Mutating a minibinder against a RidA family protein

The site on this bacterial RidA family protein posed a mixed chemical problem. It offered a strand whose backbone needed hydrogen-bond partners, along with loops in which greasy side chains lay among charged ones. A binder of 94 residues had to meet both surfaces in a single pose.

Target sequence: MIAGLLCIHRYLLQFGGRIPLLLCVIISCYNKTTEGNEEGKRVSQPEKKVTFTHPETMPKGFGYSHVVEATGGRTIYISGQVSLNQEGQVVGEGDLAAQTKQVFENIKAALEAVDSRFEDVVKLTIFMTDITQIPIVREVRDTYVNTLTPPASSAVEVSRLIKEEFLIEIEAIAVANAR

Starting binder sequence: QVRVTVRRISDDEYIVTIEFPRRNENGELERRLIIFRLRRPGPDDPYVEADITVQIQGPRTVTIYNMRARVPLSEDDNVVTEEAFEELLRLALQ

Predicted starting complex, target first:
């Protein structure tokens, strides 16, 4: 076992004051001793752990993660969203990019309602009436998701959505920190 | 190389970011990022709440841990002491 001691700079974080202070950051990664285990045990578990994986045994993908594994946290299921604004009006009739933006805004609003954020999304499922237009959807999506750790994703063509005006529907699953 | 940044949001909120490389058990290079969001809930509270995010970026995976802890402030000057921060950091490095 190899460990190192990291000693960077002394800083002190003062709360409720005006005095500039130094934070002392001492990272004691013990070299070969176990002194850092003075509690005698590993006692805490993370509230939430999410792992985004691109296995070597799978094809290289773009814009999505092959595997997203989540443990802990709050699991949030968001019903499929369509291009309706808050007043229930269709937004962007005949305009896939406008509809896609409205759909993602609806997902964002749903996340905010349960104290979550877009970075918590672990799965997107995209239903379209014309899959050949997926590059338009990807372009809009990438303004909302974290492209370093993108959600797992499915995108498929369907004959119809619940109304003929809708070109796209997206459902989402998120895993958020405990409240 | 270890990179540390401290961002003061207010008198009662700081974000401390620590970024460093480390090799995993298979010898692969990982980039580790630890983010402490430290917030004093009330103006007279003798502690801060710490929201801890640990991101481990490997060649084929990114793992994100989220944890919470309560960190005491010193009585005299309301600082996070070296000992308190070391305990917080040890929690984040497990």

All structures and binding outcomes here were computed predictions, with no experiment behind them.

In the starting model, the binder's fifth strand paired with the target's backbone, using V62, I64 and N66 to bond to the target segment from E47 to F52. Binder Y14, R40, V48 and L73 gathered around target F15, while the binder's helix reached target R10, V25, I27 and S44. Each variant was made from, and compared with, the best binder so far, called the parent sequence.

Variant 1. With Y to V at position 14, T to V at 63, E to K at 87 and Q to Y at 94, the modelled complex seemed more loosely bound. In the binder's second strand, Y14 had rested against target L13 and F15 and bonded to the Q14 backbone; valine met target I19 and L22 in a shifted pose. Binder V63 lacked the hydroxyl that had bonded to target T51, and Y94 lost the bond to target S44. Position 87 stayed outside the interface. Any of the losses could have mattered, and the parent sequence was kept.

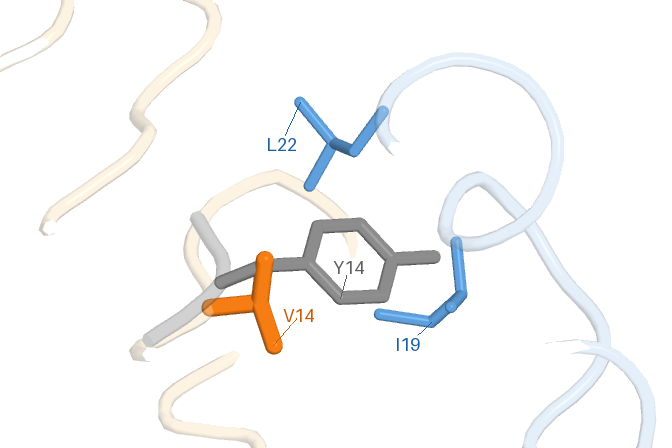
Y to V at position 14 is shown near target I19 and L22, with the old binder laid onto the new pose, the old side chain gray, the new one orange and target residues blue. Dashes in these pictures mark polar contacts in a single prediction; the text counts only contacts that most of the models share.

Variant 2. The predicted effect of Y to L at position 14 and Y to Q at 65 was unfavorable. Leucine kept the nonpolar contacts with target L13 and F15 but had no hydroxyl to offer Q14. In the binder's fifth strand, Q65 kept target K49 but exchanged P46 for T51 as the pose shifted. Losing either aromatic ring might have been responsible, and neither mutation was retained.

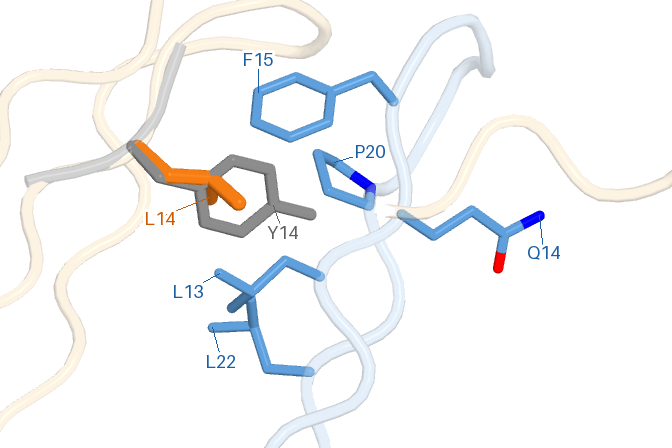
Y to L at position 14 is shown with target L13, Q14 and F15, the old binder overlaid on the new pose.

Variant 3. V to L at position 62, E to K at 82, and E to Q at both 86 and 87 gave what was predicted to be a far worse binder. Binder V62 had paired with target F52 and touched T149, while binder E82 had formed a salt bridge with target R10; the other two glutamates had no stable partners. Extra bulk or the reversed charge could have interfered, but the rejected variant could not be placed reliably enough to tell.

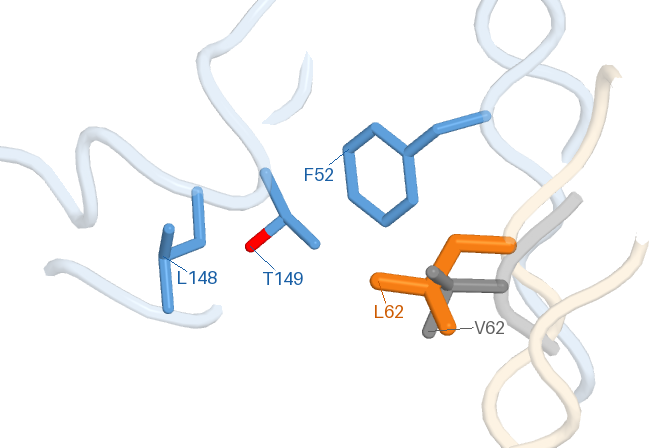
V to L at position 62 is shown with target F52, L148 and T149.

Variant 4. According to the structural model, Y to S at position 65 and R to K at 90 left binding about the same. Serine still reached target P46, though no longer K49, and helix position 90 made no lasting contact in either form. The pose shifted and binder Y14 lost its bond to target Q14, suggesting that neither this bond nor the ring at 65 was indispensable. The parent sequence stood.

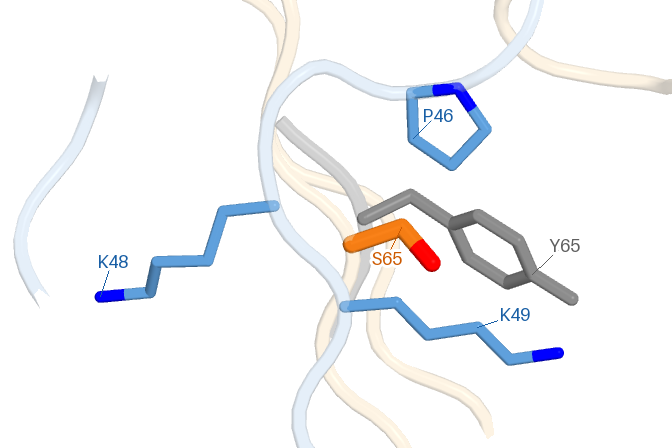
Y to S at position 65 is shown with target P46, K48 and K49.

Variant 5. The complex bearing V to T at position 4 and L to P at 38 was predicted to be looser than the parent's. In the binder's first and third strands, V4 had grazed target I8 and V25, and L38 had grazed target L13 and F15. Neither replacement held a contact, and the binder took a different pose. Proline lacks a backbone NH and may have disturbed its strand. Both mutations were dropped.

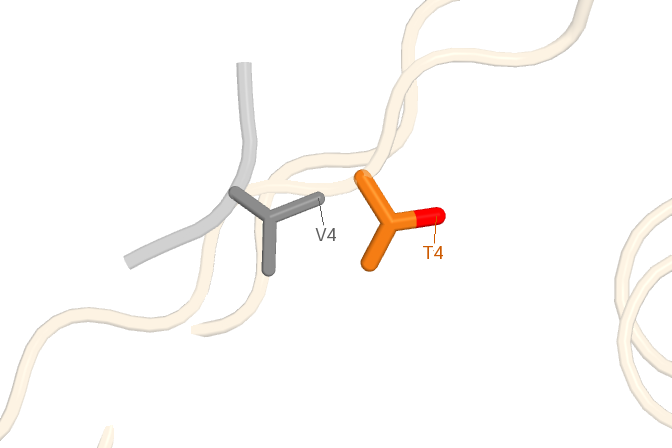
V to T at position 4 is shown with the old binder overlaid on the new pose and no target residue near enough to draw.

Variant 6. As for R to H at position 68 and R to F at 90, the binder ended up with worse predicted binding and was set aside. Binder R68 had lain against target E47, which histidine only brushed, and F90 scarcely reached target R42. The pose shifted, separating binder L89 from target I27. A long, positive side chain plausibly suited the glutamate better, although the two mutations were not tested separately.

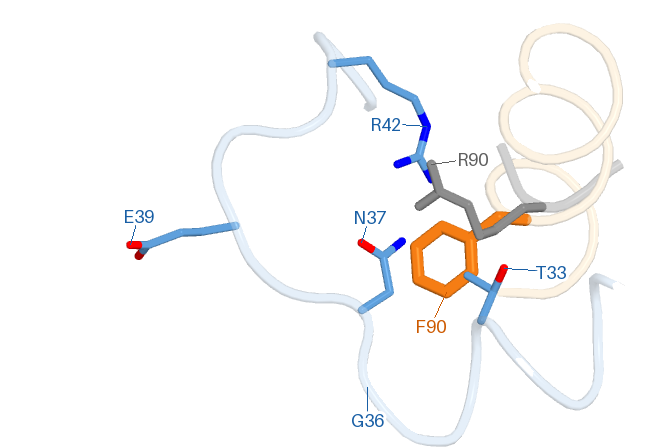
R to F at position 90 is shown with target T33, G36, N37, E39 and R42.

Variant 7. With V to F at position 80 and L to M at 91, the modelled complex seemed just as tightly bound. The binder's loop residue 80 traded a backbone bond to target L13 for packing against F15, while M91 in the helix only skimmed target S44. In the shifted pose, new contacts with target C29, Y30 and V43 may have offset lost bonds to Q14, F15 and G16. Nothing was carried forward.

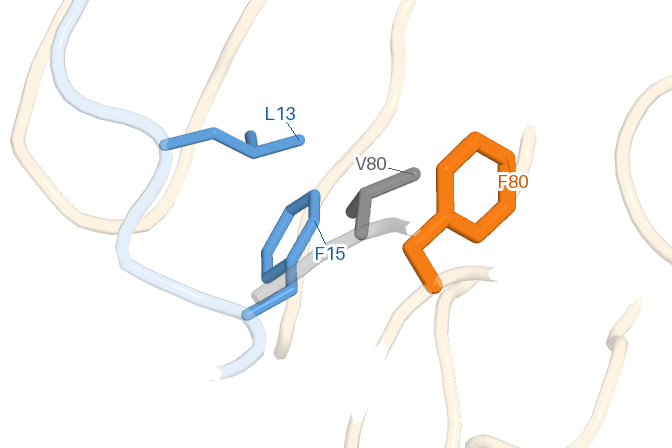
V to F at position 80 is shown with target L13 and F15.

Variant 8. The computed effect of Y to M at position 65 and R to E at 90 was strongly unfavorable. The binder adopted a different pose, in which M65 lay against target K49 and T51 and had left P46. Binder E90, like the arginine before it, found no regular partner. These local contacts did not explain so large a decline, and the variant was discarded.

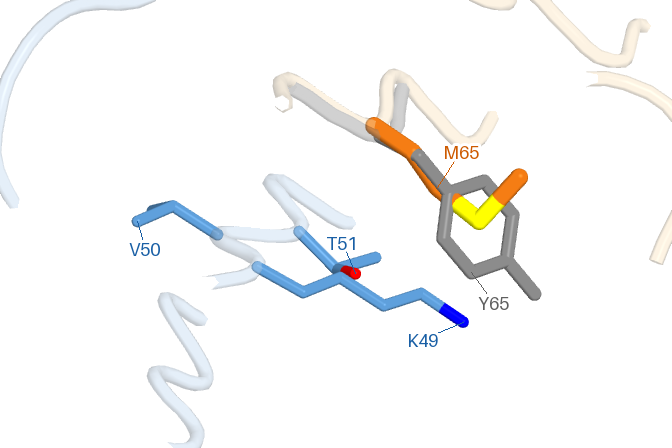
Y to M at position 65 is shown with target K49, V50 and T51, the old binder overlaid on the new pose.

Variant 9. R to Q at position 8, V to I at 16, L to F at 38 and M to Y at 67 gave what was predicted to be a better binder. Glancing contacts became firm ones, with binder I16 against target L13 and L23, and binder F38 against target L13 and F15. Binder Y67 covered target Q45 as well as P46, whereas Q8 only grazed target P20. Larger side chains probably filled loose spaces, though no single mutation could be credited. All four entered the parent sequence.

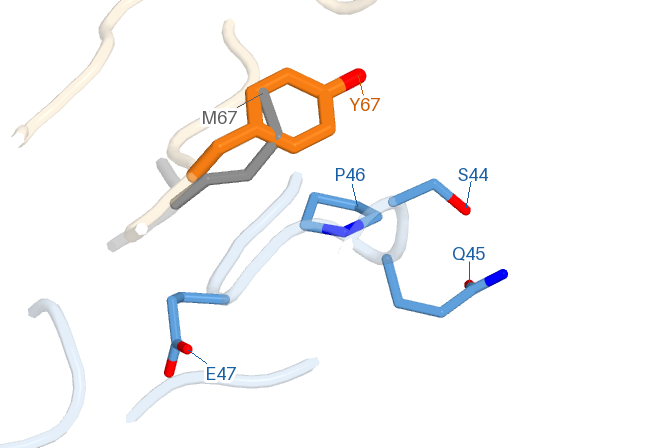
M to Y at position 67 is shown with target S44, Q45, P46 and E47.

Variant 10. In the structural model, D to N at position 11 and R to I at 40 left binding essentially unaffected. These binder loop residues gave up a backbone bond to target G16 and packing against target F15, respectively. As the pose shifted, I40 settled against target R18 and L21, and binder Y14 bonded to that same arginine. One set of contacts apparently substituted for another, and the parent sequence was kept.

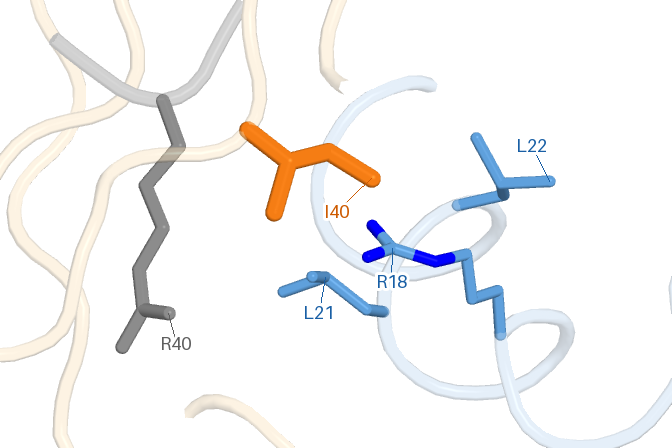
R to I at position 40 is shown with target R18, L21 and L22, the old binder overlaid on the new pose.

Variant 11. The complex bearing D to Q at position 11, E to P at 13, F to T at 38 and N to H at 78 was expected to be looser than the parent's. Binder D11 and N78 had made backbone bonds to target G16 and F15, and binder F38 had covered target L13 and F15. In a different pose, none of the four new residues held a contact. The missing ring and a proline in the second strand were both plausible causes. The variant was dropped.

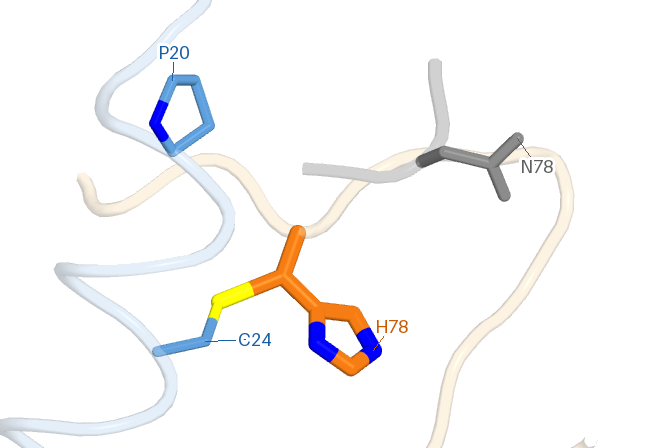
N to H at position 78 is shown with target P20 and C24, the old binder overlaid on the new pose.

Variant 12. As for V to D at position 62 and R to Q at 68, predicted binding ended up far worse, and neither was kept. Binder D62 retained the backbone bond to target F52 and contact with T149, but lost L148. Binder Q68 still touched target E47 and added N177, but lost a bond to the A178 backbone. Stripping water from a carboxylate is costly, so placing one where valine had met a leucine may have contributed.

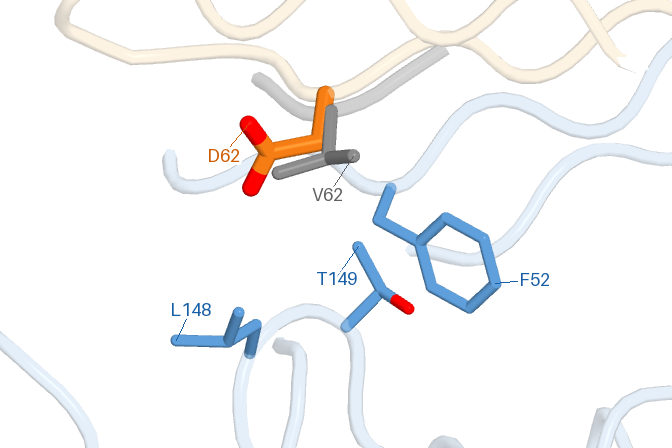
V to D at position 62 is shown with target F52, L148 and T149.

Variant 13. With R to N at position 60 and A to R at 69, the modelled complex seemed more tightly bound. In the loop before the binder's fifth strand, N60 kept the backbone bond to target H54 and replaced a salt bridge to E56 with a hydrogen bond. Binder R69 formed a salt bridge with target E47, where alanine had made no stable contact. Positive charge may have been better placed there, even as some contacts with target Q14 through G16 lapsed. Both mutations joined the parent sequence.

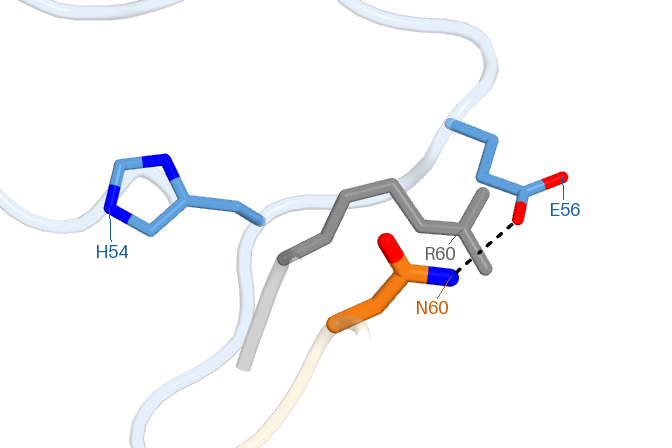
R to N at position 60 is shown with target H54 and E56.

Variant 14. The predicted effect of N to S at position 66 and E to V at 82 was roughly nil. Serine lost target N177 but preserved the bonds to E47 and K48, which ran through the backbone. Binder E82 had no steady partner in this parent, whereas valine touched target R10 and Y11 and made a backbone bond to R10. The pose shifted and binder V62 lost target L148, so gains and losses perhaps cancelled. The parent sequence stood.

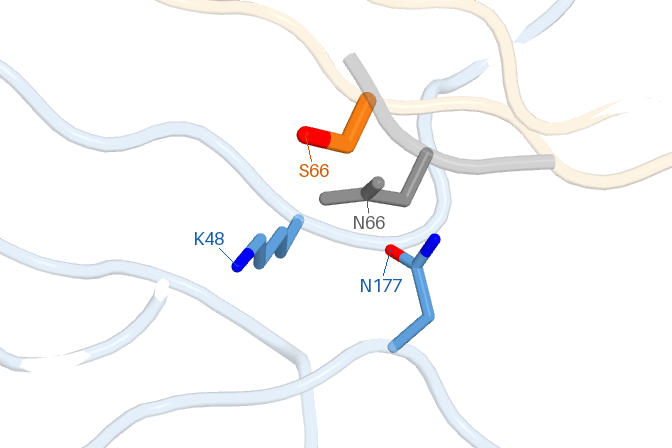
N to S at position 66 is shown with target K48 and N177.

Variant 15. D to A at position 45 and L to I at 91 produced a binder computed to be better. The helix residue L91 had only brushed target S44 in this parent, and isoleucine sat against it. With a shift in pose, binder V6 reached target L22, and binder D11 and Y14 regained their bonds to target G16 and Q14. Loop position 45 stayed off the interface, though an indirect effect remained possible. This variant became the parent sequence.

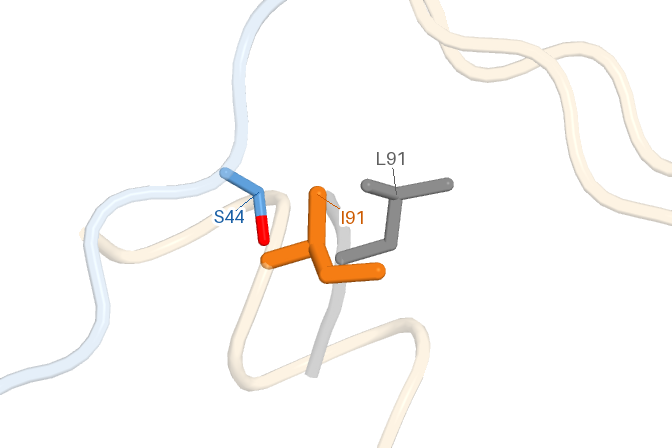
L to I at position 91 is shown with target S44.

Variant 16. According to the model, Y to E at position 65 and Y to R at 67 left binding much as it was. Binder E65 kept the contacts with target P46 and K49, while R67 bonded to the target S44 backbone and lay along P46 and E47. Each new charge sat by an opposite one, which may have compensated for the lost rings. Neither mutation was adopted.

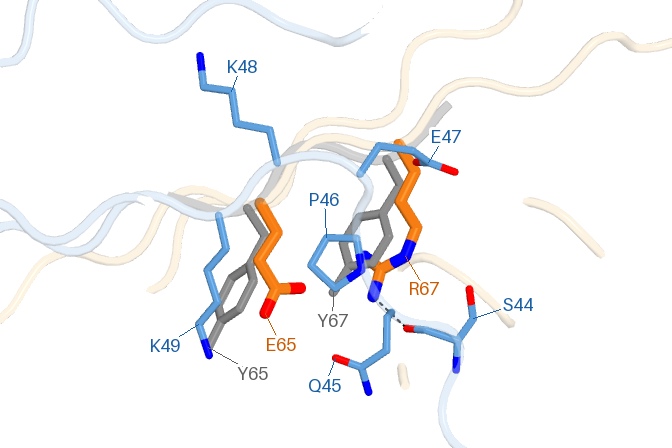
Y to R at position 67 and Y to E at 65 are shown with target residues S44 through K49.

Variant 17. The complex bearing F to M at position 85 and Q to M at 94 was predicted to be about as tight as the parent's. Binder F85 had rested on target L23 and V25, and binder Q94 had bonded to the target S44 backbone. Neither methionine maintained a contact, which suggested that those interactions contributed little. The parent sequence was unchanged.

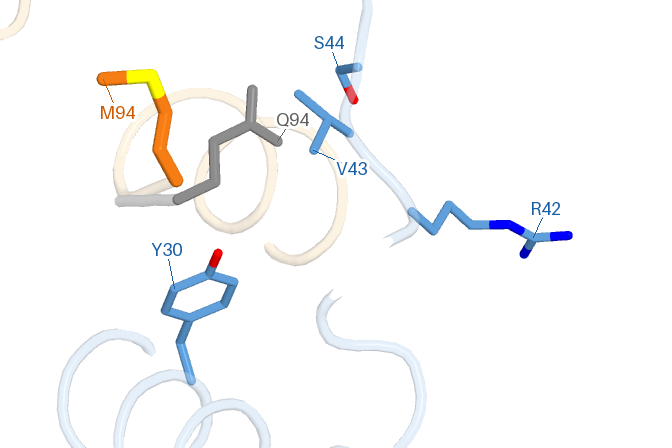
Q to M at position 94 is shown with target Y30, R42, V43 and S44.

Variant 18. As for R to L at position 37, V to E at 62, L to F at 73 and Q to N at 94, predicted binding ended up far worse. Binder L37 removed a like charge near target R117, but in the shifted pose F73 lost target F15 and N94 lost target S44. Binder E62 kept its backbone bond to target F52 while losing L148. The resemblance to variant 12 suggested that an acid suited this spot poorly, though other mutations were again present.

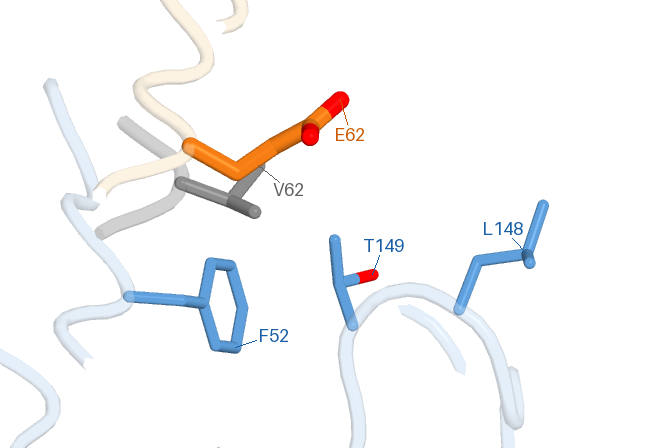
V to E at position 62 is shown with target F52, L148 and T149.

The best design was variant 15, which also carried the mutations of variants 9 and 13. It was predicted to bind far better than the starting binder, with a confidently modelled interface.

Final binder sequence: QVRVTVRQISDDEYIITIEFPRRNENGELERRLIIFRFRRPGPDAPYVEADITVQIQGPNTVTIYNYRRRVPLSEDDNVVTEEAFEELLRIALQ

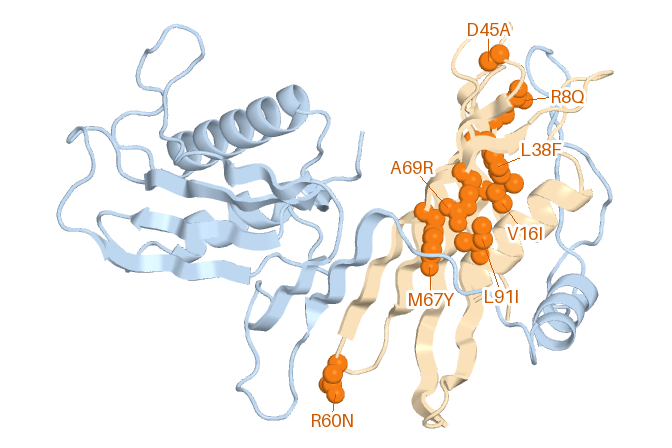
The whole final complex is shown with the target pale blue, the binder pale orange and the side chains that differ from the start as orange spheres.

For this target, the predictions favored backbone pairing from binder positions 60, 62, 64 and 66 to the target segment from E47 to H54. Position 62 appeared to need a compact nonpolar side chain, since every variant that replaced its valine, whether with leucine, aspartate or glutamate, fared far worse, though always alongside other mutations. Position 65 tolerated serine and glutamate, which stayed on target P46, while the glutamine and methionine variants left it and declined. The favored design also had asparagine at 60, tyrosine at 67, isoleucine at 91 against target S44, and arginines at 68 and 69, although the R69 salt bridge did not persist in the final model.

The predictions also favored a hydrophobic surface around target L13 and F15, built from binder Y14, I16, F38 and L73, with backbone bonds from the binder loop at 77 to 80. Binder positions 85 and 94 seemed more forgiving. The changes to avoid, as far as grouped mutations could show, were acids or extra bulk at 62, aliphatic replacements for Y14, loss of the arginine at 68, and prolines in the binder's strands.